The starting design is a 113-residue nanobody, modelled against a helical surface of its target, a bacterial YCII-related domain-containing protein.

Target sequence: MFFCAFLRMKDPELSALHRPEHLAYLARLERQESIFARGRFLDGSGGLVIYQAASEQEARQLAEADPLVQTGARELEFRAWEKTSSGDR

Starting nanobody: QVQLVESGGGLVQPGRSLRLSCAASGYTFSIYAMAWYRQAPGKQRELVASIFPLDLTSYADSVKGRFTISRDNGKNTVYLQMNSLKPEDTAVYYCNVFARDYWGQGTQVTVSS

This is the structural model for those sequences.
């Protein structure tokens, strides 16, 4: 199952301060195959992490544990997401 | 609610070491970021060290290489090992979570010759 974690910019200075821990957190989760995709919005409004997890509770715990969320540098908005492609219904 | 109690402060000479403890009453310890702060008289409280989920750590430049934050989830305790202490490390030290705006009594560290 896939879950979008929108990380809306709230405190740019605090975001910059803890960016190394954020990147390390995401890199570790990528090695565990818990992240389907991640990136930043080009308008500077924040970032997106798409988690892959067995349940919403598991994915939400991963998103809430992100250093940028934990420090209050970013506001978390969380949505379950269905990946679709050509040939799906 | 998480309850946090600091201990381990004292009066020490420059160059000596202290280990501070932060005992938590709670069980979500591994999913919270924990931090040590300090406040010297007449100064603003400042962030000293942080520990995040997966034991990722961060330090203020003034303490890098001298201080080490760690935790023991089995004891619900966060530590601050403070080595090579300097007079400018003199402060009341507090532990907290980032999302909370209440503070315990702290523990006094005084570094003086």
């Amino acid at each position: 199952m896939f879950f979008c974690a929108f990380l809306r910019m709230k405190d740019p200075e605090l975001s910059a301060l803890h960016r190394p821990e954020h990147l390390a957190y995401l890199a570790r989760l990528e090695r565990q195959e818990s992240i389907f995709a991640r990136g930043r919005f080009l308008d500077g409004s924040g970032g997106l992490v798409i988690y892959q997890a067995a349940s919403e509770q598991e994915a939400r715990q991963l998103a809430e544990a992100d250093p940028l969320v934990q420090t209050g540098a970013r506001e978390l908005e969380f949505r379950a997401w269905e990946k679709t492609s050509s040939g799906d219904r | 609610q998480v309850q946090l109690v600091e201990s381990g402060g004292g009066l020490v000479q420059p160059g000596r070491s202290l280990r501070l403890s932060c005992a938590a009453s709670g069980y979500t310890f591994s999913i919270y970021a924990m931090a040590w702060y300090r406040q010297a008289p007449g100064k603003q409280r400042e962030l000293v060290a942080s520990i995040f989920p997966l034991d990722l750590t961060s330090y203020a430049d003034s303490v890098k290489g001298r201080f080490t934050i760690s935790r023991d989830n089995g004891k619900n305790t966060v530590y601050l090992q403070m080595n090579s202490l300097k007079p400018e490390d003199t402060a009341v030290y507090y532990c907290n979570v980032f999302a909370r705006d209440y503070w315990g009594q702290g523990t006094q560290v005084t570094v003086s010759s």

Residues are numbered sequentially along each chain, without an antibody scheme. Most of the contact comes from the binder's CDR2 loop, where Phe52, Pro53, Leu54, Leu56 and Ser58 lie against two stretches of the target, His18 to Arg28 and Ala65 to Thr71. In CDR1, the backbones of Ile31 and Ala33 hydrogen-bond to target Gln70, and in CDR3, Phe98 rests on target Gln70 and Thr71.

Every binding outcome here is computed from the interface of a predicted structure, and nothing is measured. Each mutant carries a substitution in the binder and is compared with the baseline, the best design so far.

## Leu54Gly

Leu54, in CDR2, lies against target Tyr25 and Arg28, and its backbone hydrogen-bonds to that arginine. Computationally, the binder carrying Leu54Gly binds far less favorably than the baseline. No reliable pose emerges. Glycine removes the side chain and loosens the backbone, and either effect could be responsible.

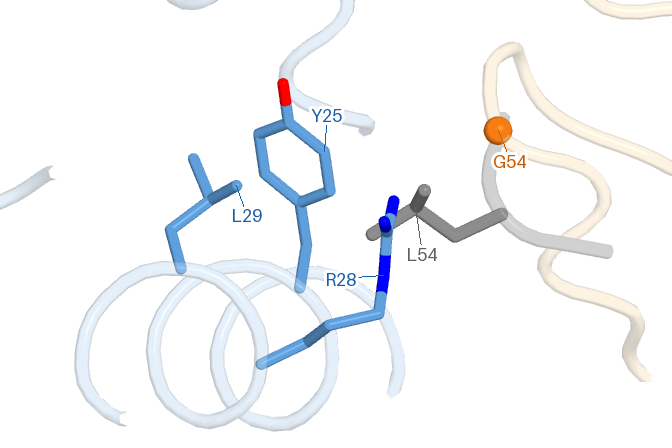
Leu54Gly, with the old side chain in gray, the new residue in orange, and target Tyr25, Arg28 and Leu29 in blue. Here and below, any dashes link polar atoms that lie close in one sampled model; a bond that most other predictions lack is treated as absent in the text.

## Leu54Val

Leu54Val puts a shorter hydrophobic side chain where leucine meets target Tyr25 and Arg28. The model reports impaired binding, so leucine stays.

Valine keeps those partners and the backbone hydrogen bond. Elsewhere, binder Phe52 and Pro53 gain contact with target Gln70, and binder Ser58 hydrogen-bonds to target Glu21, while Phe52 leaves target His18 and binder Phe98 leaves Gln70. These exchanges do not clearly explain the loss, though valine may fill the space less well.

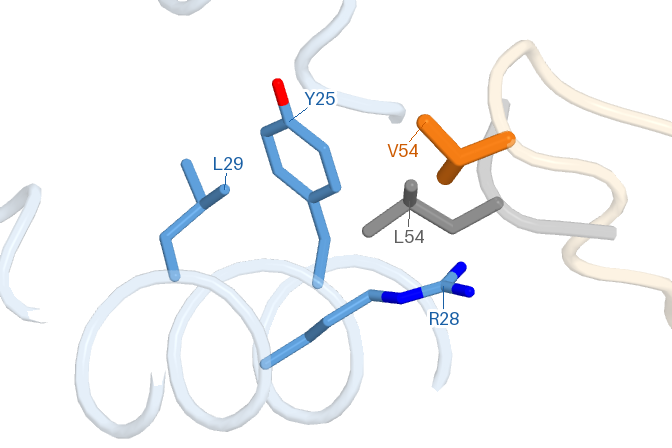
Leu54Val beside target Tyr25, Arg28 and Leu29.

## Leu54Lys

Leu54Lys brings a positive charge to leucine's place against target Tyr25 and Arg28. It is predicted to disfavor complex formation strongly, and the binder cannot be placed with confidence. Lysine probably pays for partly burying its charge near a positively charged arginine.

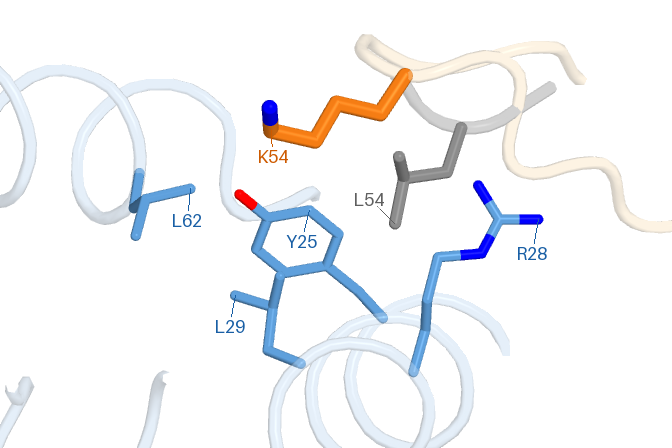
Leu54Lys with target Tyr25, Arg28, Leu29 and Leu62.

## Leu54Asn

Leu54Asn offers leucine's partners, target Tyr25 and Arg28, a polar amide of similar size. In this mutant, predicted binding is greatly diminished, with no dependable pose. Size alone seems insufficient, and the milder loss with valine suggests that hydrophobic character matters.

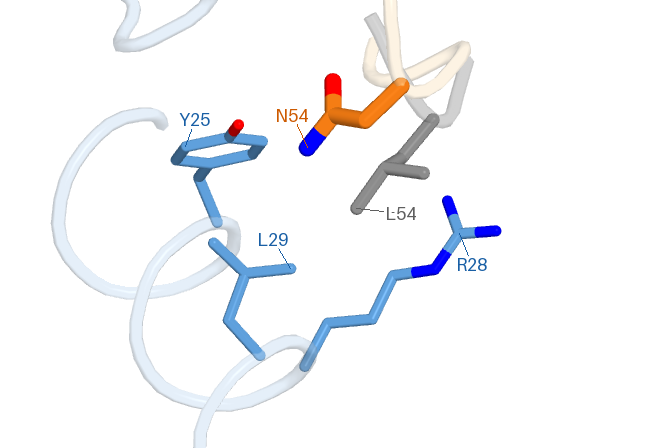
Leu54Asn near target Tyr25, Arg28 and Leu29.

## Phe52Leu

Phe52, also in CDR2, bridges both target stretches by touching His18, Glu21, Pro67 and Thr71. Swapping in Phe52Leu is expected to leave a much weaker binder. Its placement is uncertain, but since leucine is also hydrophobic, the loss may reflect the missing reach and flat face of the ring.

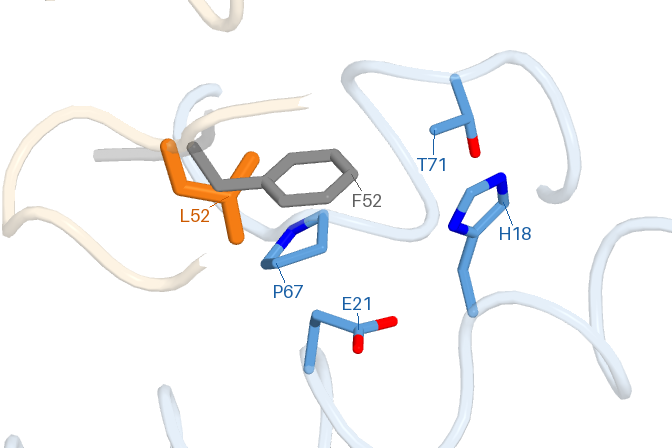
Phe52Leu laid onto the baseline pose, with target His18, Glu21, Pro67 and Thr71.

## Phe52Gln

Phe52Gln exchanges the ring among target His18, Glu21, Pro67 and Thr71 for a flexible amide. With it in place, computed binding falls sharply, and no convincing pose remains. Any hydrogen bonds glutamine could offer apparently cannot replace the ring's packing.

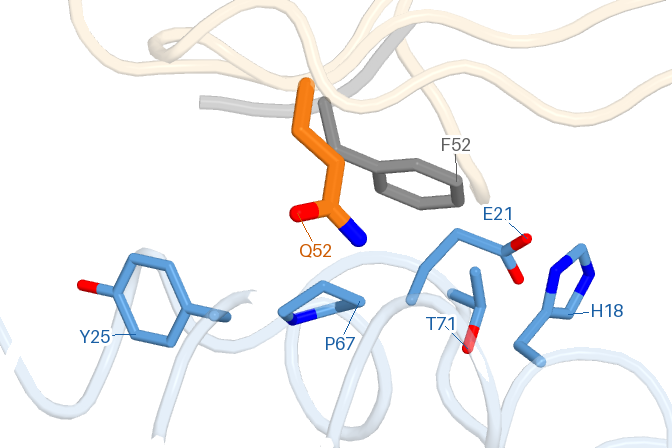
Phe52Gln overlaid on the baseline pose, with target His18, Glu21, Tyr25, Pro67 and Thr71.

## Leu56Phe

Leu56Phe enlarges the CDR2 side chain resting on target Ala24 and Tyr25. In the calculation, this mutant binds less favorably than the baseline.

Phenylalanine keeps target Ala24 and reaches Glu21 but loses Tyr25, while binder Ser58 gains a hydrogen bond to Glu21. The rigid ring may be too bulky to settle against the tyrosine.

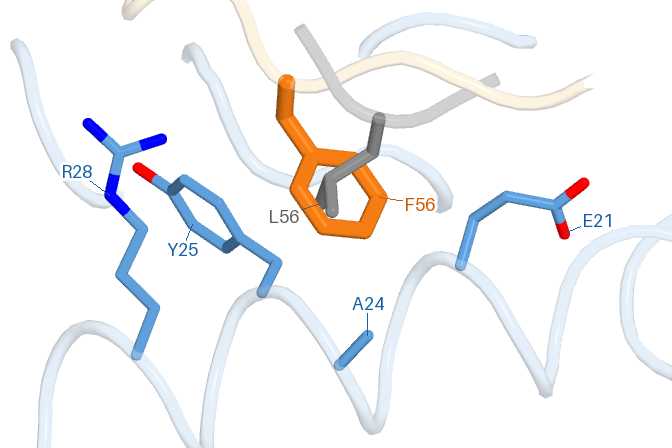
Leu56Phe beside target Glu21, Ala24, Tyr25 and Arg28.

## Phe52Ser

Phe52Ser leaves a small hydroxyl side chain where the ring meets target His18, Glu21, Pro67 and Thr71. The model returns severely impaired binding and no trustworthy pose. Serine is presumably too short to span this patch.

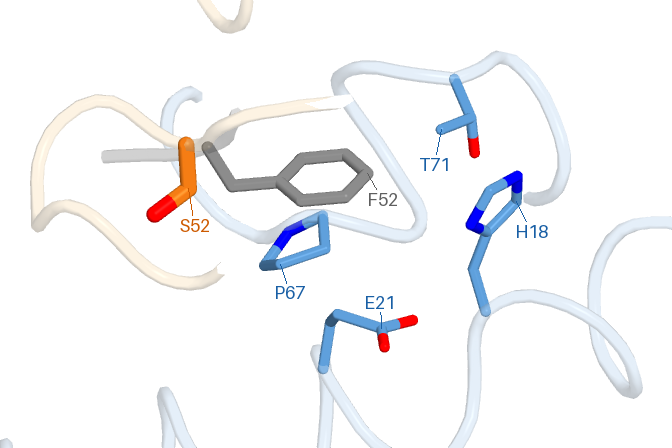
Phe52Ser laid onto the baseline pose, with target His18, Glu21, Pro67 and Thr71.

## Phe52Tyr

Phe52Tyr adds a hydroxyl to the ring that contacts target His18, Glu21, Pro67 and Thr71. The prediction is that it disfavors complex formation, though less severely than the earlier substitutions here.

Tyrosine hydrogen-bonds to target His18 and keeps the ring's contacts except Thr71. Binder Phe98 shifts from target Gln70 to His18. The ring seems to preserve the pose, but accommodating and desolvating the hydroxyl may cost more than the new bond returns.

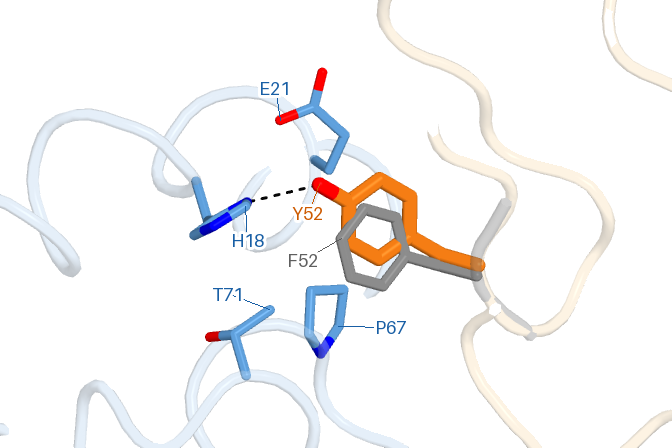
Phe52Tyr among target His18, Glu21, Pro67 and Thr71.

## Phe52Asp

Phe52Asp puts a short acid at the ring's site among target His18, Glu21, Pro67 and Thr71. The mutant's modelled binding is much diminished, and its pose is unresolved. Repulsion from target Glu21 may compound the loss of aromatic packing.

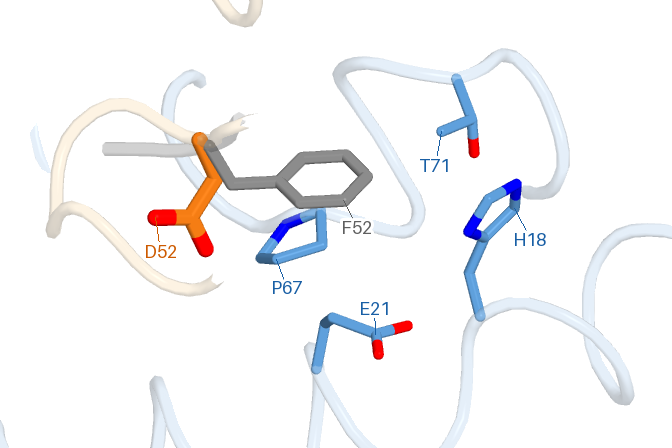
Phe52Asp overlaid on the baseline pose, with target His18, Glu21, Pro67 and Thr71.

## Ile31Thr

Ile31Thr makes a CDR1 side chain smaller and more polar, at a residue whose backbone hydrogen-bonds to target Gln70. The swap is expected to leave an about equally good binder, and it is not kept. Threonine makes the same backbone bond, which probably explains the tolerance.

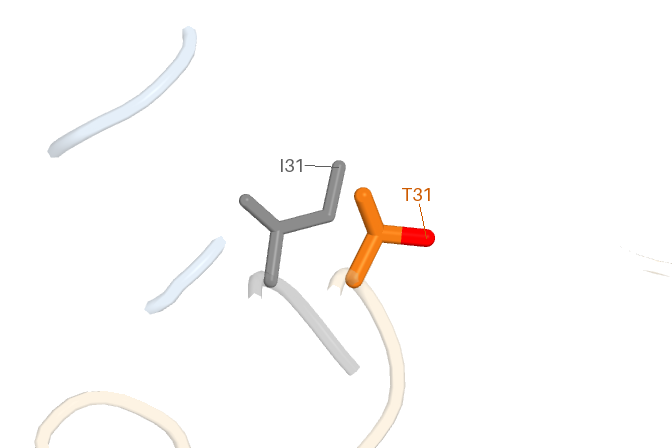
Ile31Thr, with no target residue close enough to draw.

## Leu56Ile

Leu56Ile moves the branch point of the side chain lying on target Ala24 and Tyr25. With it in place, predicted binding rises, and this mutant becomes the baseline.

Isoleucine holds both partners and adds target Glu21, while binder Phe98 trades target Gln70 for His18. Phenylalanine at position 56 also reaches Glu21, but gives up Tyr25. The likely advantage is a compact shape that extends the contact without that sacrifice.

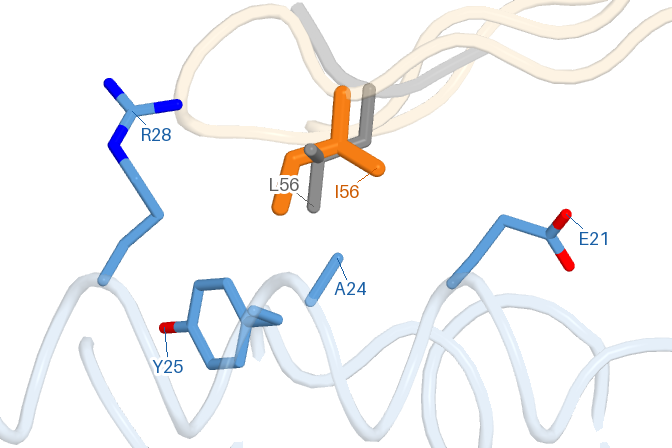
Leu56Ile beside target Glu21, Ala24, Tyr25 and Arg28.

## Phe52Thr

In the baseline carrying Leu56Ile, Phe52 touches target Glu21, Pro67 and Thr71. Computationally, adding Phe52Thr makes binding far less favorable, and no reliable pose results. Threonine's small branched side chain probably cannot cover the surface that the ring does.

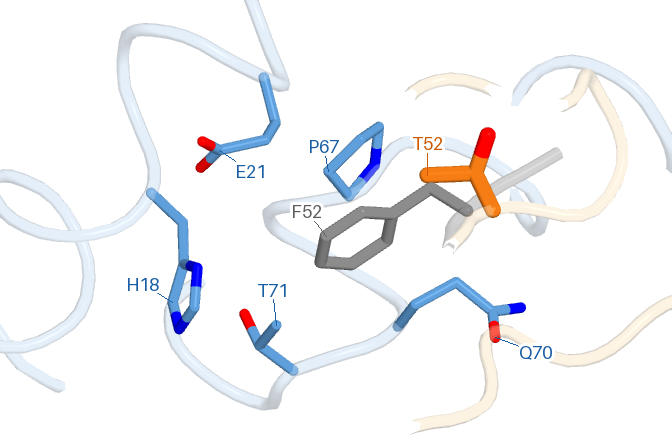
Phe52Thr laid onto the baseline pose, with target His18, Glu21, Pro67, Gln70 and Thr71.

## Ile31Thr alongside Ile56

Ile31Thr now meets a baseline in which Ile31 has no consistent contact with the target. The model shows essentially unaltered binding, so isoleucine stays. Threonine's backbone hydrogen-bonds to target Gln70, but recovering that bond seems to add little.

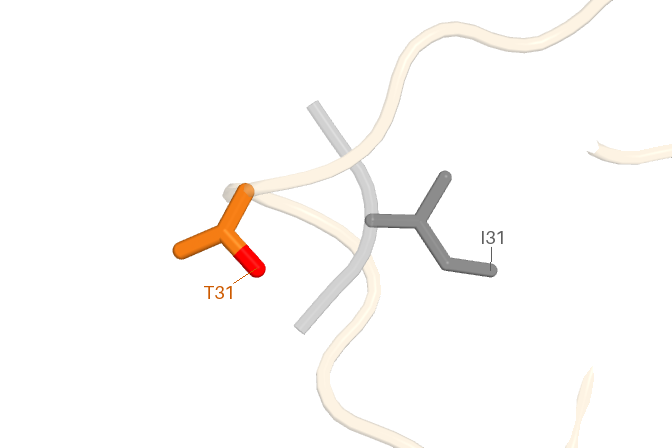
Ile31Thr, with no target residue within drawing distance.

## Leu54Asn alongside Ile56

Leu54 now lies against target Tyr25, Arg28 and Leu29, with its backbone still bonded to Arg28. Leu54Asn is again predicted to disfavor complex formation strongly, leaving the pose uncertain. Binder Ile56 apparently cannot compensate for a polar group at this nearby site.

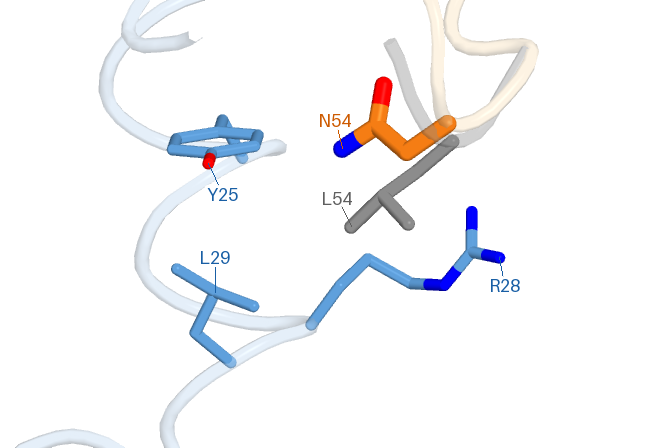
Leu54Asn overlaid on the baseline pose, with target Tyr25, Arg28 and Leu29.

## Leu54Arg

Leu54Arg places a long, positive side chain where leucine touches target Tyr25, Arg28 and Leu29. This mutant has greatly diminished binding in the prediction, with no credible pose. As with lysine, poorer hydrophobic packing and repulsion from target Arg28 are plausible causes.

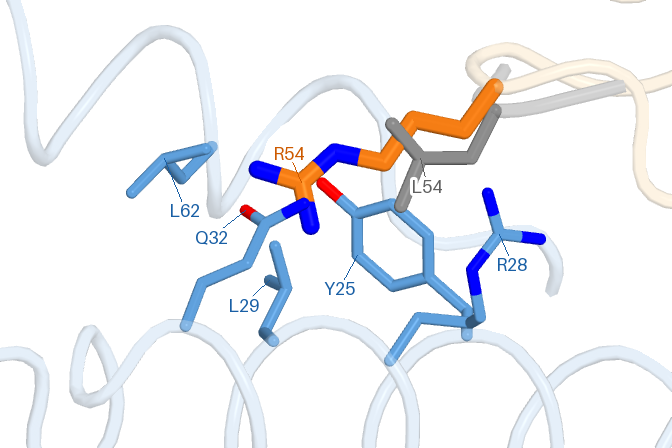
Leu54Arg laid onto the baseline pose, with target Tyr25, Arg28, Leu29, Gln32 and Leu62.

## Thr57Asp

Thr57Asp adds a negative charge at a CDR2 position that only grazes target Glu21. The swap leaves a binder predicted to be about as good, and it is not adopted. Aspartate is just as peripheral, perhaps staying solvated enough for the like charges to matter little.

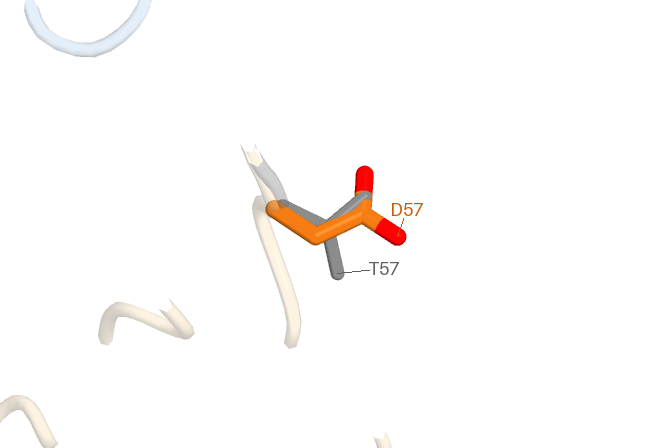
Thr57Asp, with no target residue near enough to show.

## Tyr32Phe

Tyr32Phe removes the hydroxyl from a CDR1 residue in marginal contact with target Gln70. With it in place, computed binding stays level, and the baseline is unchanged. Phenylalanine likewise only brushes Gln70, suggesting that the hydroxyl contributes little to the interface.

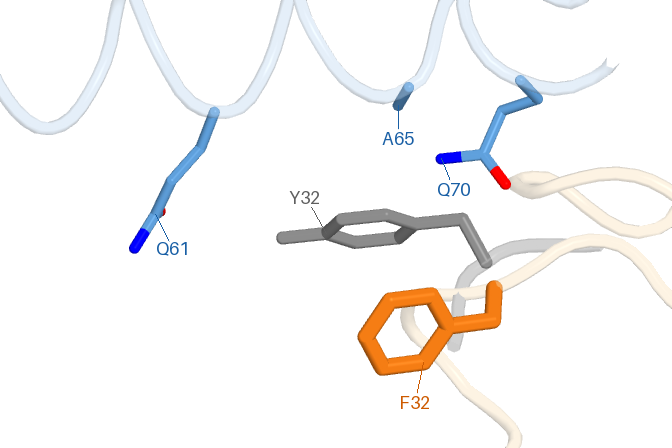
Tyr32Phe with target Gln61, Ala65 and Gln70.

## Ser58Gly

Ser58Gly removes the side chain of a CDR2 residue that rests on target Glu21 and hydrogen-bonds to it. Computationally, this mutant binds more favorably than the baseline, and it is carried forward.

Glycine has hardly any contact with Glu21, while binder Phe52 gains contact with target Gln70. The local contacts do not explain the improvement. Possibly the serine's bond barely repays its desolvation, and glycine lets the loop settle better.

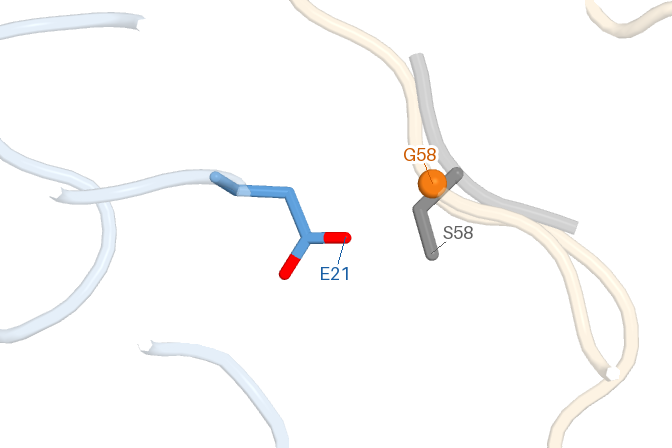
Ser58Gly beside target Glu21.

## The resulting design

The best design is Leu56Ile/Ser58Gly. It is predicted to bind far better than the starting nanobody, although confidence in its modelled interface is only moderate.

Final nanobody: QVQLVESGGGLVQPGRSLRLSCAASGYTFSIYAMAWYRQAPGKQRELVASIFPLDITGYADSVKGRFTISRDNGKNTVYLQMNSLKPEDTAVYYCNVFARDYWGQGTQVTVSS

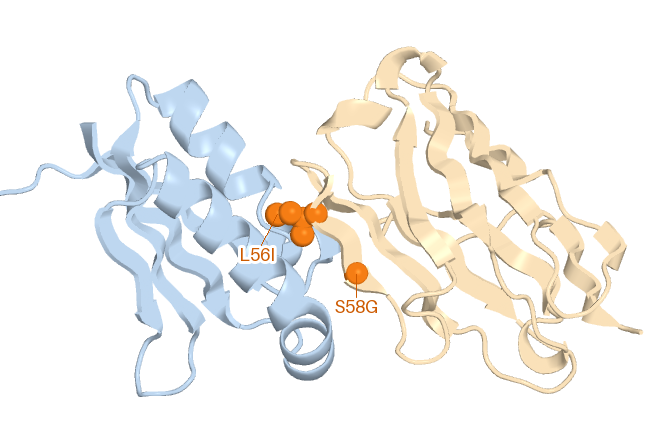
The whole final complex, with the target in pale blue, the binder in pale orange and the Leu56Ile/Ser58Gly substitutions as orange spheres.

## What this target wants from a binder

The predictions favor a hydrophobic CDR2 whose side chains closely fit the target's helices. Binder position 52 does best with phenylalanine, spanning target His18, Glu21, Pro67, Gln70 and Thr71. Position 54 favors leucine against target Tyr25 and Arg28, with a backbone hydrogen bond to the arginine. Position 56 favors isoleucine across target Glu21, Ala24 and Tyr25. With that isoleucine present, glycine is preferred to serine at position 58.

Around this core, the backbones of binder Ile31 and Ala33 bond to target Gln70, binder Pro53 meets target Ala65 and Gln70, and binder Phe98 meets target His18 and Thr71. Positions 33, 53 and 98 are never varied, so their preferences remain unknown. The binder tolerates Ile31Thr, Tyr32Phe and Thr57Asp without predicted gain.

The predictions argue most strongly against nonaromatic residues at binder position 52, and against glycine, polar or positively charged residues at 54. They also disfavor the closer replacements Phe52Tyr, Leu54Val and Leu56Phe, each of which comes with an extra hydrogen bond somewhere in the interface. On this surface, they appear to reward well-fitted nonpolar packing more than added polar contacts.